# Fitting a minibinder to a site of mixed chemistry

A site that mixes aromatic rings, charged side chains and exposed backbone poses an awkward problem: a binder must cover the greasy patches without leaving nearby polar groups unpartnered. Here that site belongs to the Immunity MXAN-0049 protein domain-containing protein from Ahrensia sp. R2A130. Every structure and outcome below comes from computation rather than measurement.

Target sequence: MAVASYEGVPVPVDIAPDTVRLTQGGKLYDSNIFVGVPLFSERFRQAVEDIEPGVHQFLPVKVIGVDGESYSEPWWSFNICQLVDSISPELGGVYKQEWEYLREEKYEKFTWNIKSGWLPGRVPEPDDSDPYNPYTMNPSKKLAVYKDRIAGRAAWIDSRLPRTFYSDALMARIEAEGMEGFYVVHHWKEI

Starting binder, 64 residues: KEYTYKEAVEKAFDLHESGEITERQFDILLSLIDEAHEDGGEIYVFFYNGDRRIRLKFTIRRDR

Backbone model:
């Protein structure tokens, strides 16, 4: 899965293509992934703007179908313009990854990461012995997100873990309107 | 191009050493590659470094 830049800051309007040509027929969803240019529906844009007006970038994208015809409704790429130090590394769910430098020069490098989640149909079975299983019922192994730091936000990039986060408010709106194409890969606990 | 995990890590280091990506962009790329280690996947990002637009696509083979 790929999303724009993960930098949590405004970007120049030409960072991604402003036109995409679909190579496969079928239904466009509210969230679509196309060679690293995620496409979002107008109702998704409105949901984000209703919760958090004027914070994020929605860049218009012209969509051309496999038949060569342009879609008339608005389509958007979405850049999250909000960097939040939202997680507690001490309370679970993340680890510090040390990177072995493959050159002869020593290079100290660390990144924060989470263990890849189990998805329905892709992971054989839950394993509670796995300390990083994001689908576990054990709250101590979920990402710990500071409630007060995310209050009122629709979406953000975490300053330690460069991933896209959608708030409960945004997800509730997505579910209430029956929006499609969103995949939850991690759940978190609030602290 | 399809990469092994190790090849993707080496590519990220090369991009940083050459100055093509910033330190923050390097962090992002490494974090995404590490997440793809167990399950594989596609990584596709757009970065700006100075006035250059950089489009990166990695398809990482599942290691199991």
């Amino acid at each position: 899965m790929a999303v724009a830049s993960y930098e949590g800051v405004p970007v120049p309007v030409d960072i991604a293509p402003d036109t995409v040509r679909l190579t496969q027929g079928g239904k466009l969803y509210d969230s679509n992934i196309f060679v690293g240019v995620p496409l979002f529906s107008e109702r998704f844009r409105q949901a984000v703007e209703d919760i958090e007006p004027g914070v994020h970038q929605f860049l218009p994208v012209k969509v051309i179908g496999v038949d060569g015809e342009s879609y008339s409704e608005p389509w958007w790429s979405f850049n999250i313009c909000q960097l939040v130090d939202s997680i507690s590394p001490e309370l679970g769910g993340v680890y510090k990854q040390e990177w072995e430098y493959l050159r002869e020069e020593k290079y100290e490098k660390f990144t924060w990461n989470i263990k890849s989640g189990w998805l329905p149909g892709r992971v054989p079975e839950p394993d509670d012995s796995d300390p990083y299983n994001p689908y576990t019922m054990n709250p101590s192994k979920k990402l710990a997100v500071y409630k007060d730091r995310i209050a009122g936000r629709a979406a953000w990039i975490d300053s330690r873990l460069p991933r896209t986060f959608y708030s409960d408010a945004l997800m509730a709106r997505i579910e209430a309107e029956g929006m499609e194409g969103f995949y939850v890969v991690h759940h978190w606990k609030e602290i | 191009k399809e990469y092994t995990y190790k090849e993707a890590v080496e590519k990220a280091f090369d991009l940083h050493e050459s100055g093509e990506i910033t330190e923050r962009q390097f962090d992002i790329l490494l974090s995404l590659i590490d997440e793809a280690h167990e399950d594989g996947g596609e990584i596709y990002v757009f970065f700006y470094n100075g006035d250059r637009r950089i489009r990166l696509k990695f398809t990482i083979r599942r290691d199991r």

The binder meets the target with two helices and two strands. Each candidate mutates the best design so far, called the template.

## Candidate 1

Q: What does E35K + Y44L + V45S do?

A: Computed binding goes down. On helix 2, lysine cannot keep E35's salt bridge to target R163. On strand 1, the smaller L44 and S45 give up packing against target G36 and Y6, respectively, and the binder shifts.

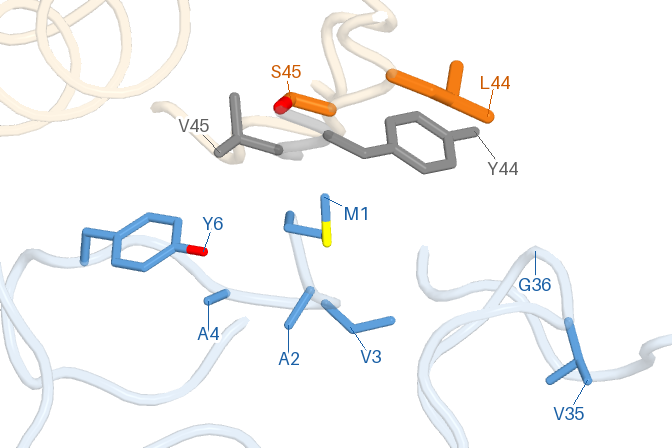
Y44L + V45S near target M1, Y6 and G36, with old side chains gray, new ones orange and target residues blue. Each close-up shows one of several predicted models, with close polar atoms joined by dashes; the text goes by what most predictions agree on, which may be fewer bonds.

## Candidate 2

Q: How does D27S + L30I + I43V fare?

A: It scores below the template. Neutral serine drops D27's salt bridge to target K109. Also on helix 2, I30 keeps target W99 but loses K109 and T111, and the binder moves. Position 43 makes little contact either way.

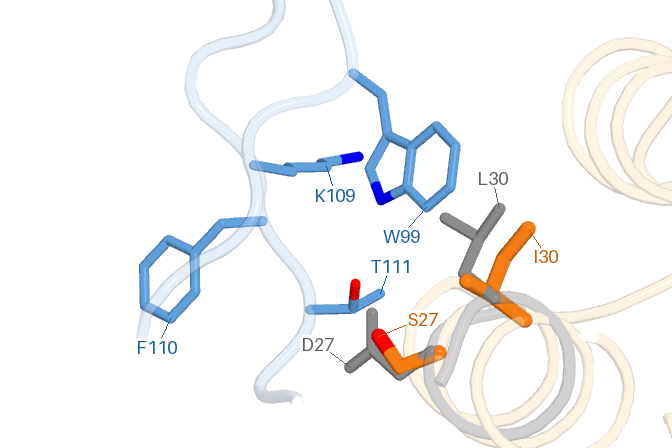
D27S + L30I beside target W99, K109 and T111.

## Candidate 3

Q: What follows from V9H + L32Y + Y48F?

A: The combination is computed to be unfavorable. H9 still lies against target W99, and F48 on strand 1 gains packing around target V11 and P17. However, Y32 loses leucine's fit against target Y6 and R163 as the binder shifts, perhaps because the ring is too bulky.

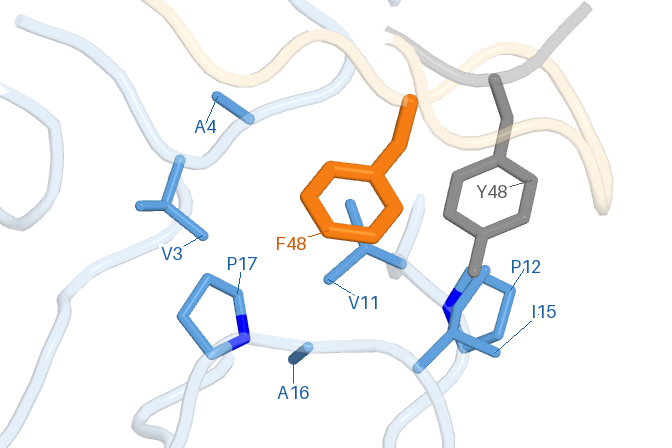
Y48F among target V11, I15 and P17.

## Candidate 4

Q: What happens with S31G + E42H?

A: Computed binding falls. S31 on helix 2 hydrogen-bonds to target R163 and the W112 backbone, whereas glycine, lacking a side chain, holds no lasting contact. H42 also loses a backbone hydrogen bond to target M1, so the cost may be shared.

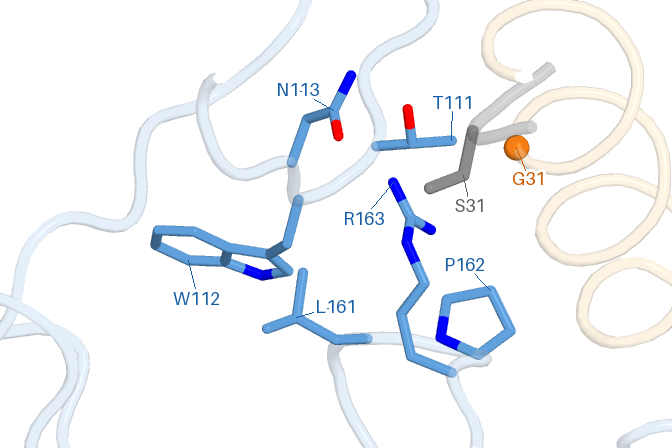
S31G beside target W112, P162 and R163.

## Candidate 5

Q: Where does Y5K + Y44E + F46E land?

A: It scores below the template. K5 still rests on target W99. On strand 1, glutamates give up the rings' packing against target G36 and P17, although E44 gains a backbone hydrogen bond to target M1.

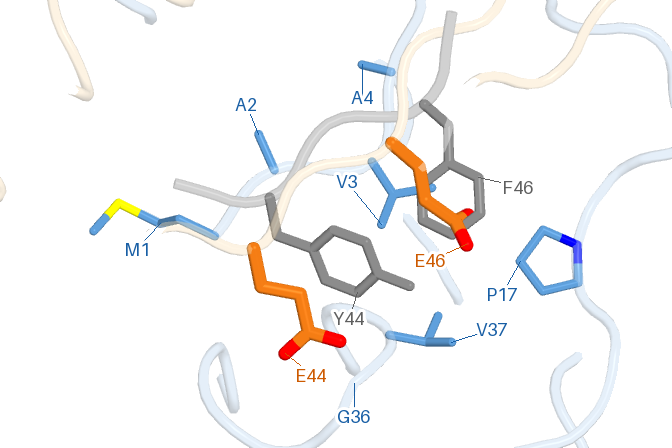
Y44E + F46E near target M1, P17 and G36.

## Candidate 6

Q: What does E17K + D34T do?

A: Computed binding goes up, and this becomes the template. On helix 1, position 17 trades target Y101 and R103 for Y107 and a salt bridge with E105: this loop offers partners for either charge. On helix 2, T34 hydrogen-bonds to target Q97 instead of Y95 and N113. Either mutation could account for the gain.

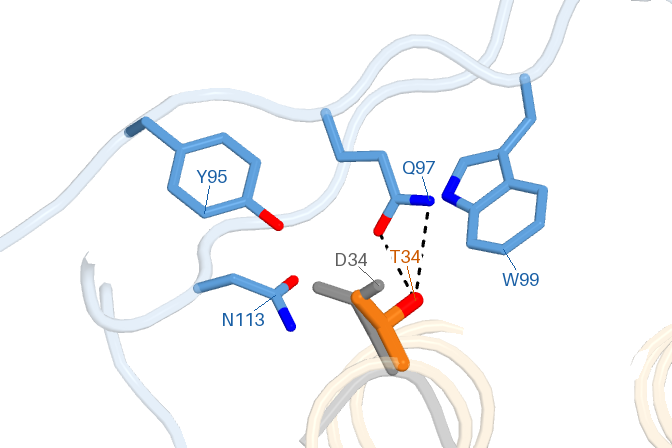
D34T among target Y95, Q97, W99 and N113.

## Candidate 7

Q: How does R24W + L32R compare?

A: The pair is computed to be unfavorable. On helix 2, W24 settles against target E7, L83 and P162, where arginine made only glancing contact. But R32 loses leucine's packing against target Y6 and R163, possibly repelled by the latter, and binder S31 loses its bond to target W112.

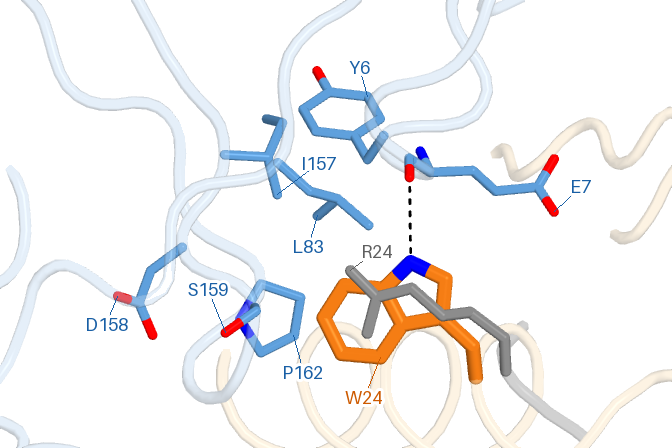
R24W near target E7, L83 and P162.

## Candidate 8

Q: What comes of E38R + Y48H?

A: Computed binding is about level, and the template stays. Position 38 moves its hydrogen bond from target Y95 to the I114 backbone. The smaller H48 keeps target P12 and I15 while losing V11 and A16, suggesting some tolerance here.

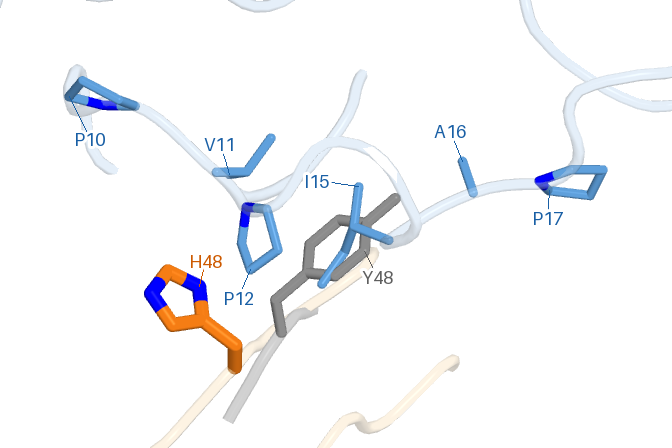
Y48H beside target V11, P12, I15 and A16.

## Candidate 9

Q: How does Y5A + E10F + E35Y fare?

A: It scores far below the template. Alanine removes Y5's hydrogen bond to target Q97. F10 and Y35 find packing partners, but neutral rings cannot keep the glutamates' salt bridges to target R103 and R163. Y35 does hydrogen-bond to R163, which hints that charge itself matters.

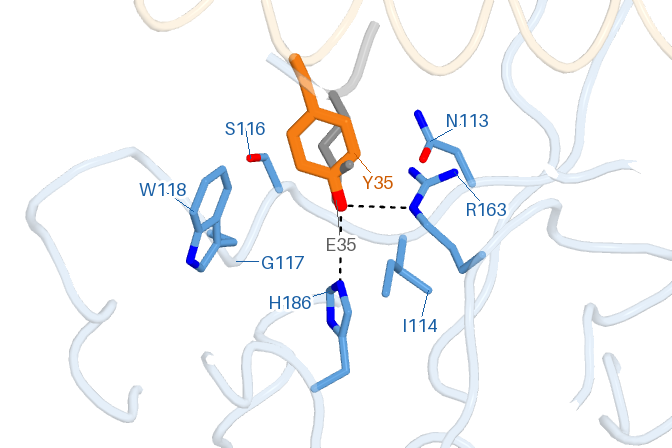
E35Y near target S116, R163 and H186.

## Candidate 10

Q: What is the effect of D39I + D51E + R53M?

A: It scores about the same, so the template is kept. I39 cannot make aspartate's hydrogen bond to target S116, and loop position 51 was peripheral already. On strand 2, M53 packs against target I15 instead of bonding to its backbone, perhaps an even trade.

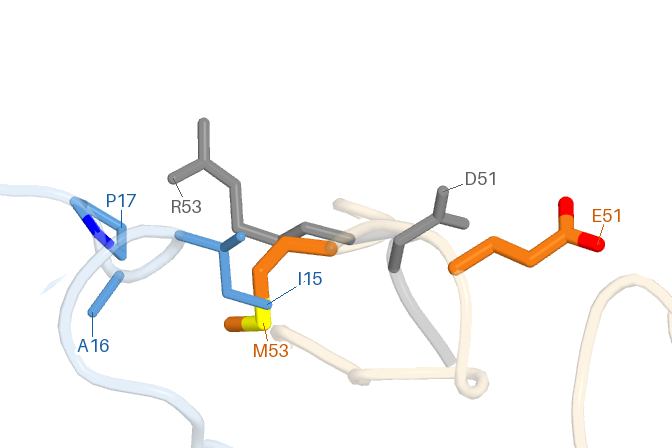
D51E + R53M near target I15, A16 and P17.

## Candidate 11

Q: What happens with E10V + R24F + E38W?

A: Computed binding goes down. The new rings find partners: target L83 and P162 for F24, and Y132 through P134 for W38. Yet V10 loses the salt bridge to target R103, the binder shifts, and its S31 loses contacts with target W112 and P162.

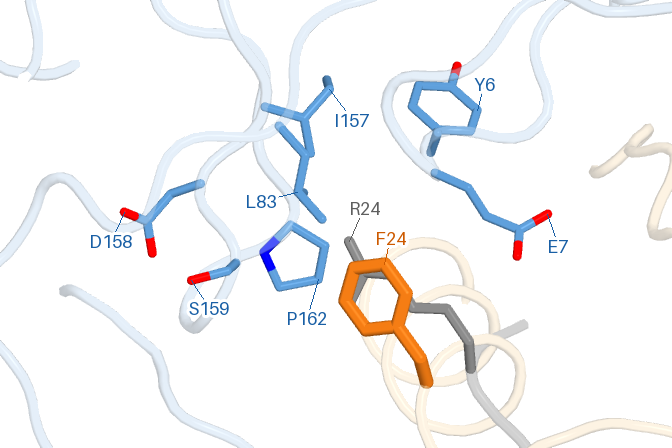
R24F beside target E7, L83 and P162.

## Candidate 12

Q: Where does D39V + F46E + R52K land?

A: It scores above the template and replaces it. On helix 2, V39 trades a hydrogen bond to target S116 for hydrophobic contact with L119, which binder E35 and E38 now also touch. E46 gives up packing on target P17 and pairs backbone to backbone with A4. Position 52 still only grazes target I15. F46E also appears in the unfavorable candidate 5, so it cannot be credited alone.

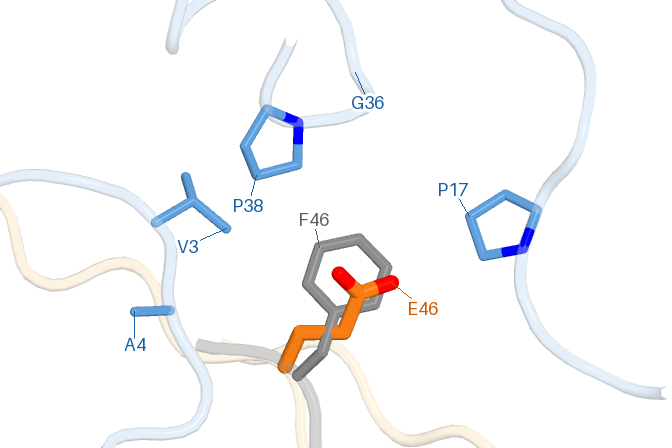
F46E near target V3, A4 and P17.

## Candidate 13

Q: What does R24N + D27Y do?

A: Computed binding drops sharply. In the template, R24 hydrogen-bonds to the target's S159 backbone and D27 pairs with target K109. The mutant cannot be placed reliably, so there are no new contacts to explain the drop.

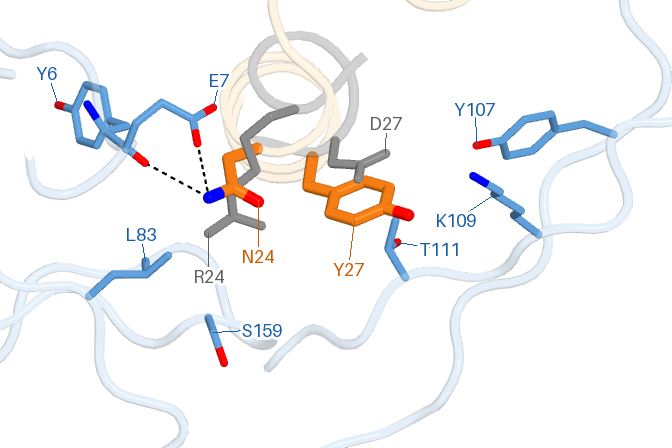
R24N + D27Y with target K109, T111 and S159.

## Candidate 14

Q: How does D27Q + E35K + R53K compare?

A: It is computed to be strongly unfavorable. Q27 still touches target T111, but the salt bridges from position 27 to target K109 and from 35 to R163 vanish as the binder shifts. K53's new hydrogen bond to the target's I15 backbone apparently cannot compensate.

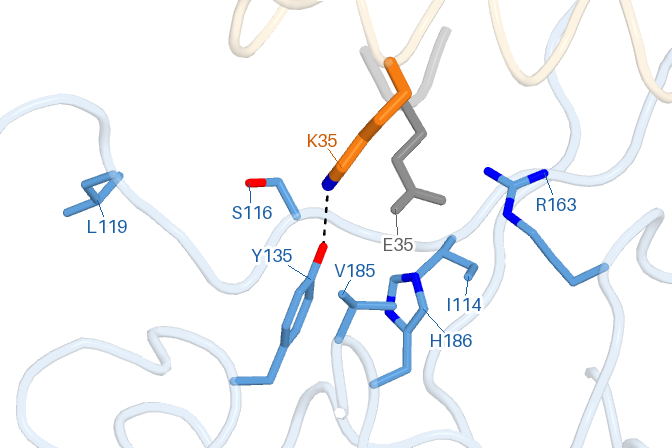
E35K near target L119, R163 and H186.

## Candidate 15

Q: What follows from E23R + E35Q + A36F?

A: This scores far below the template. Helix 2 again loses acids paired with target K109 and R163, and the binder moves. R23 bonds to the target's F110 backbone and F36 reaches target P120, but Q35, glutamate's neutral look-alike, only brushes R163.

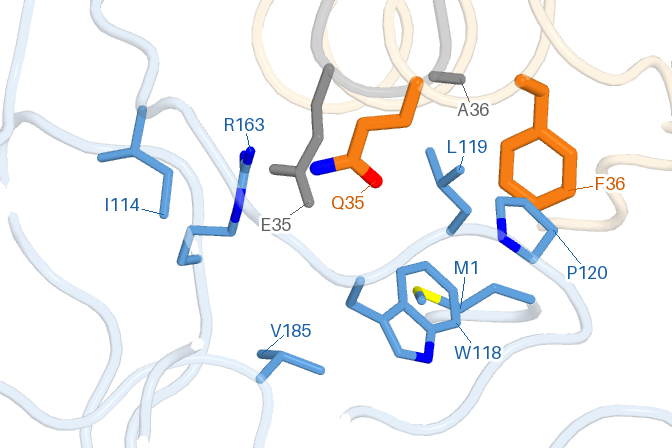
E35Q + A36F beside target L119, P120 and R163.

## Candidate 16

Q: What comes of E10A + A36G + V45G?

A: Computed binding falls steeply. A10 loses the salt bridge to target R103, and G45 loses packing against target Y6. Position 36 has no stable contact before or after, though glycines may loosen both helix and strand.

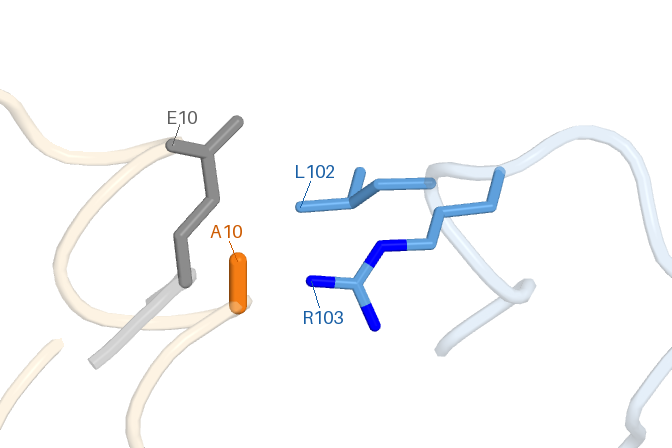
E10A beside target L102 and R103.

## Candidate 17

Q: How does S31T + R62K fare?

A: The pair is computed to be unfavorable. T31 keeps the hydrogen bond to target W112 but loses those to N113 and R163, suggesting little room for an extra methyl group. Loop position 62 loses only faint contacts.

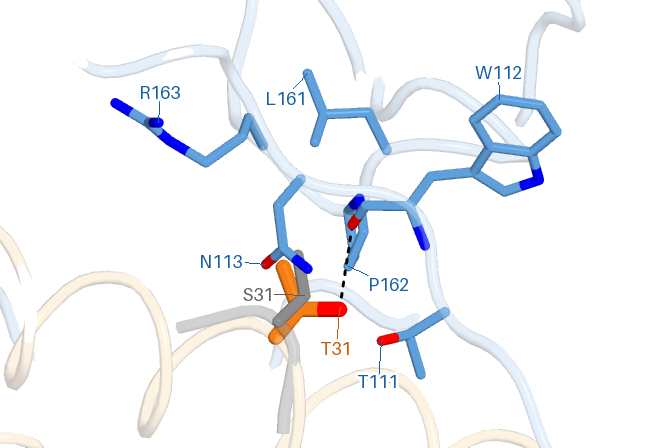
S31T among target W112, N113 and R163.

## Candidate 18

Q: What is the effect of H16F + E46W + R62K?

A: Computed binding goes down. F16 gains target Y107, while W46 keeps the backbone bond to target A4 and adds packing along I15 to P17. K62 has no steady partner. Binder F13 loses target W99, which may offset the gains, but the contacts give no clear explanation.

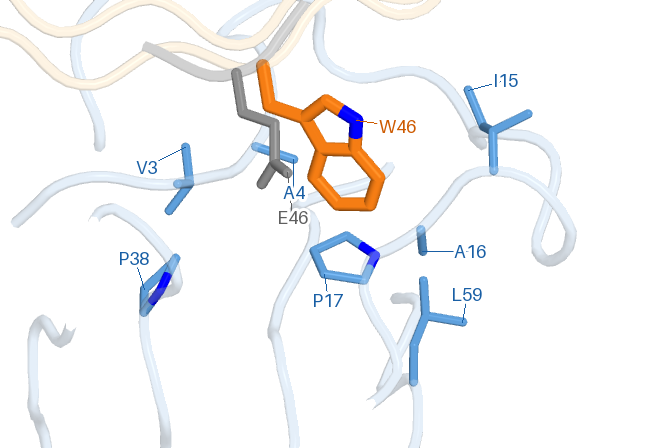
E46W near target A4, I15 and P17.

## What this target wants

The best design is candidate 12, carrying E17K + D34T + D39V + F46E + R52K. It scores far above the start, with a confidently predicted interface.

Final sequence: KEYTYKEAVEKAFDLHKSGEITERQFDILLSLITEAHEVGGEIYVEFYNGDKRIRLKFTIRRDR

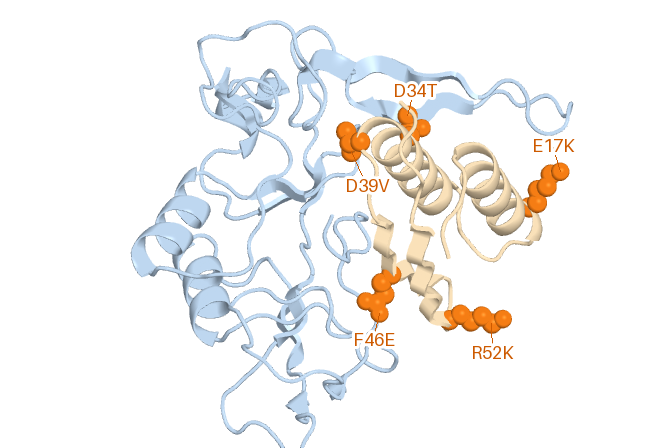
The final complex, with the target pale blue, the binder pale orange and mutated side chains as orange spheres.

Mutations always came in groups, so preferences at single positions are inferences. The predictions favor acids facing the target's basic residues: binder E10 and D14 at R103, E23 and D27 at K109, and E35 at R163. They also favor a small hydroxyl side chain at binder position 31, where serine bonds to target W112, N113 and R163.

Hydrophobic packing surrounds these polar links. Binder V9, F13 and L30 cover target W99, while binder I28, L32 and V45 cover target Y6. Among the retained mutations, K17 offers a positive charge to target E105, T34 a hydrogen bond to Q97, V39 a nonpolar side chain to L119, and E46 its backbone to A4.

The predictions argue against neutralizing or reversing the acids at binder positions 10, 27 and 35, replacing S31, enlarging L32 or shrinking V45. They also give little reason to add aromatic bulk at position 24 or 46 when established contacts are lost along the way.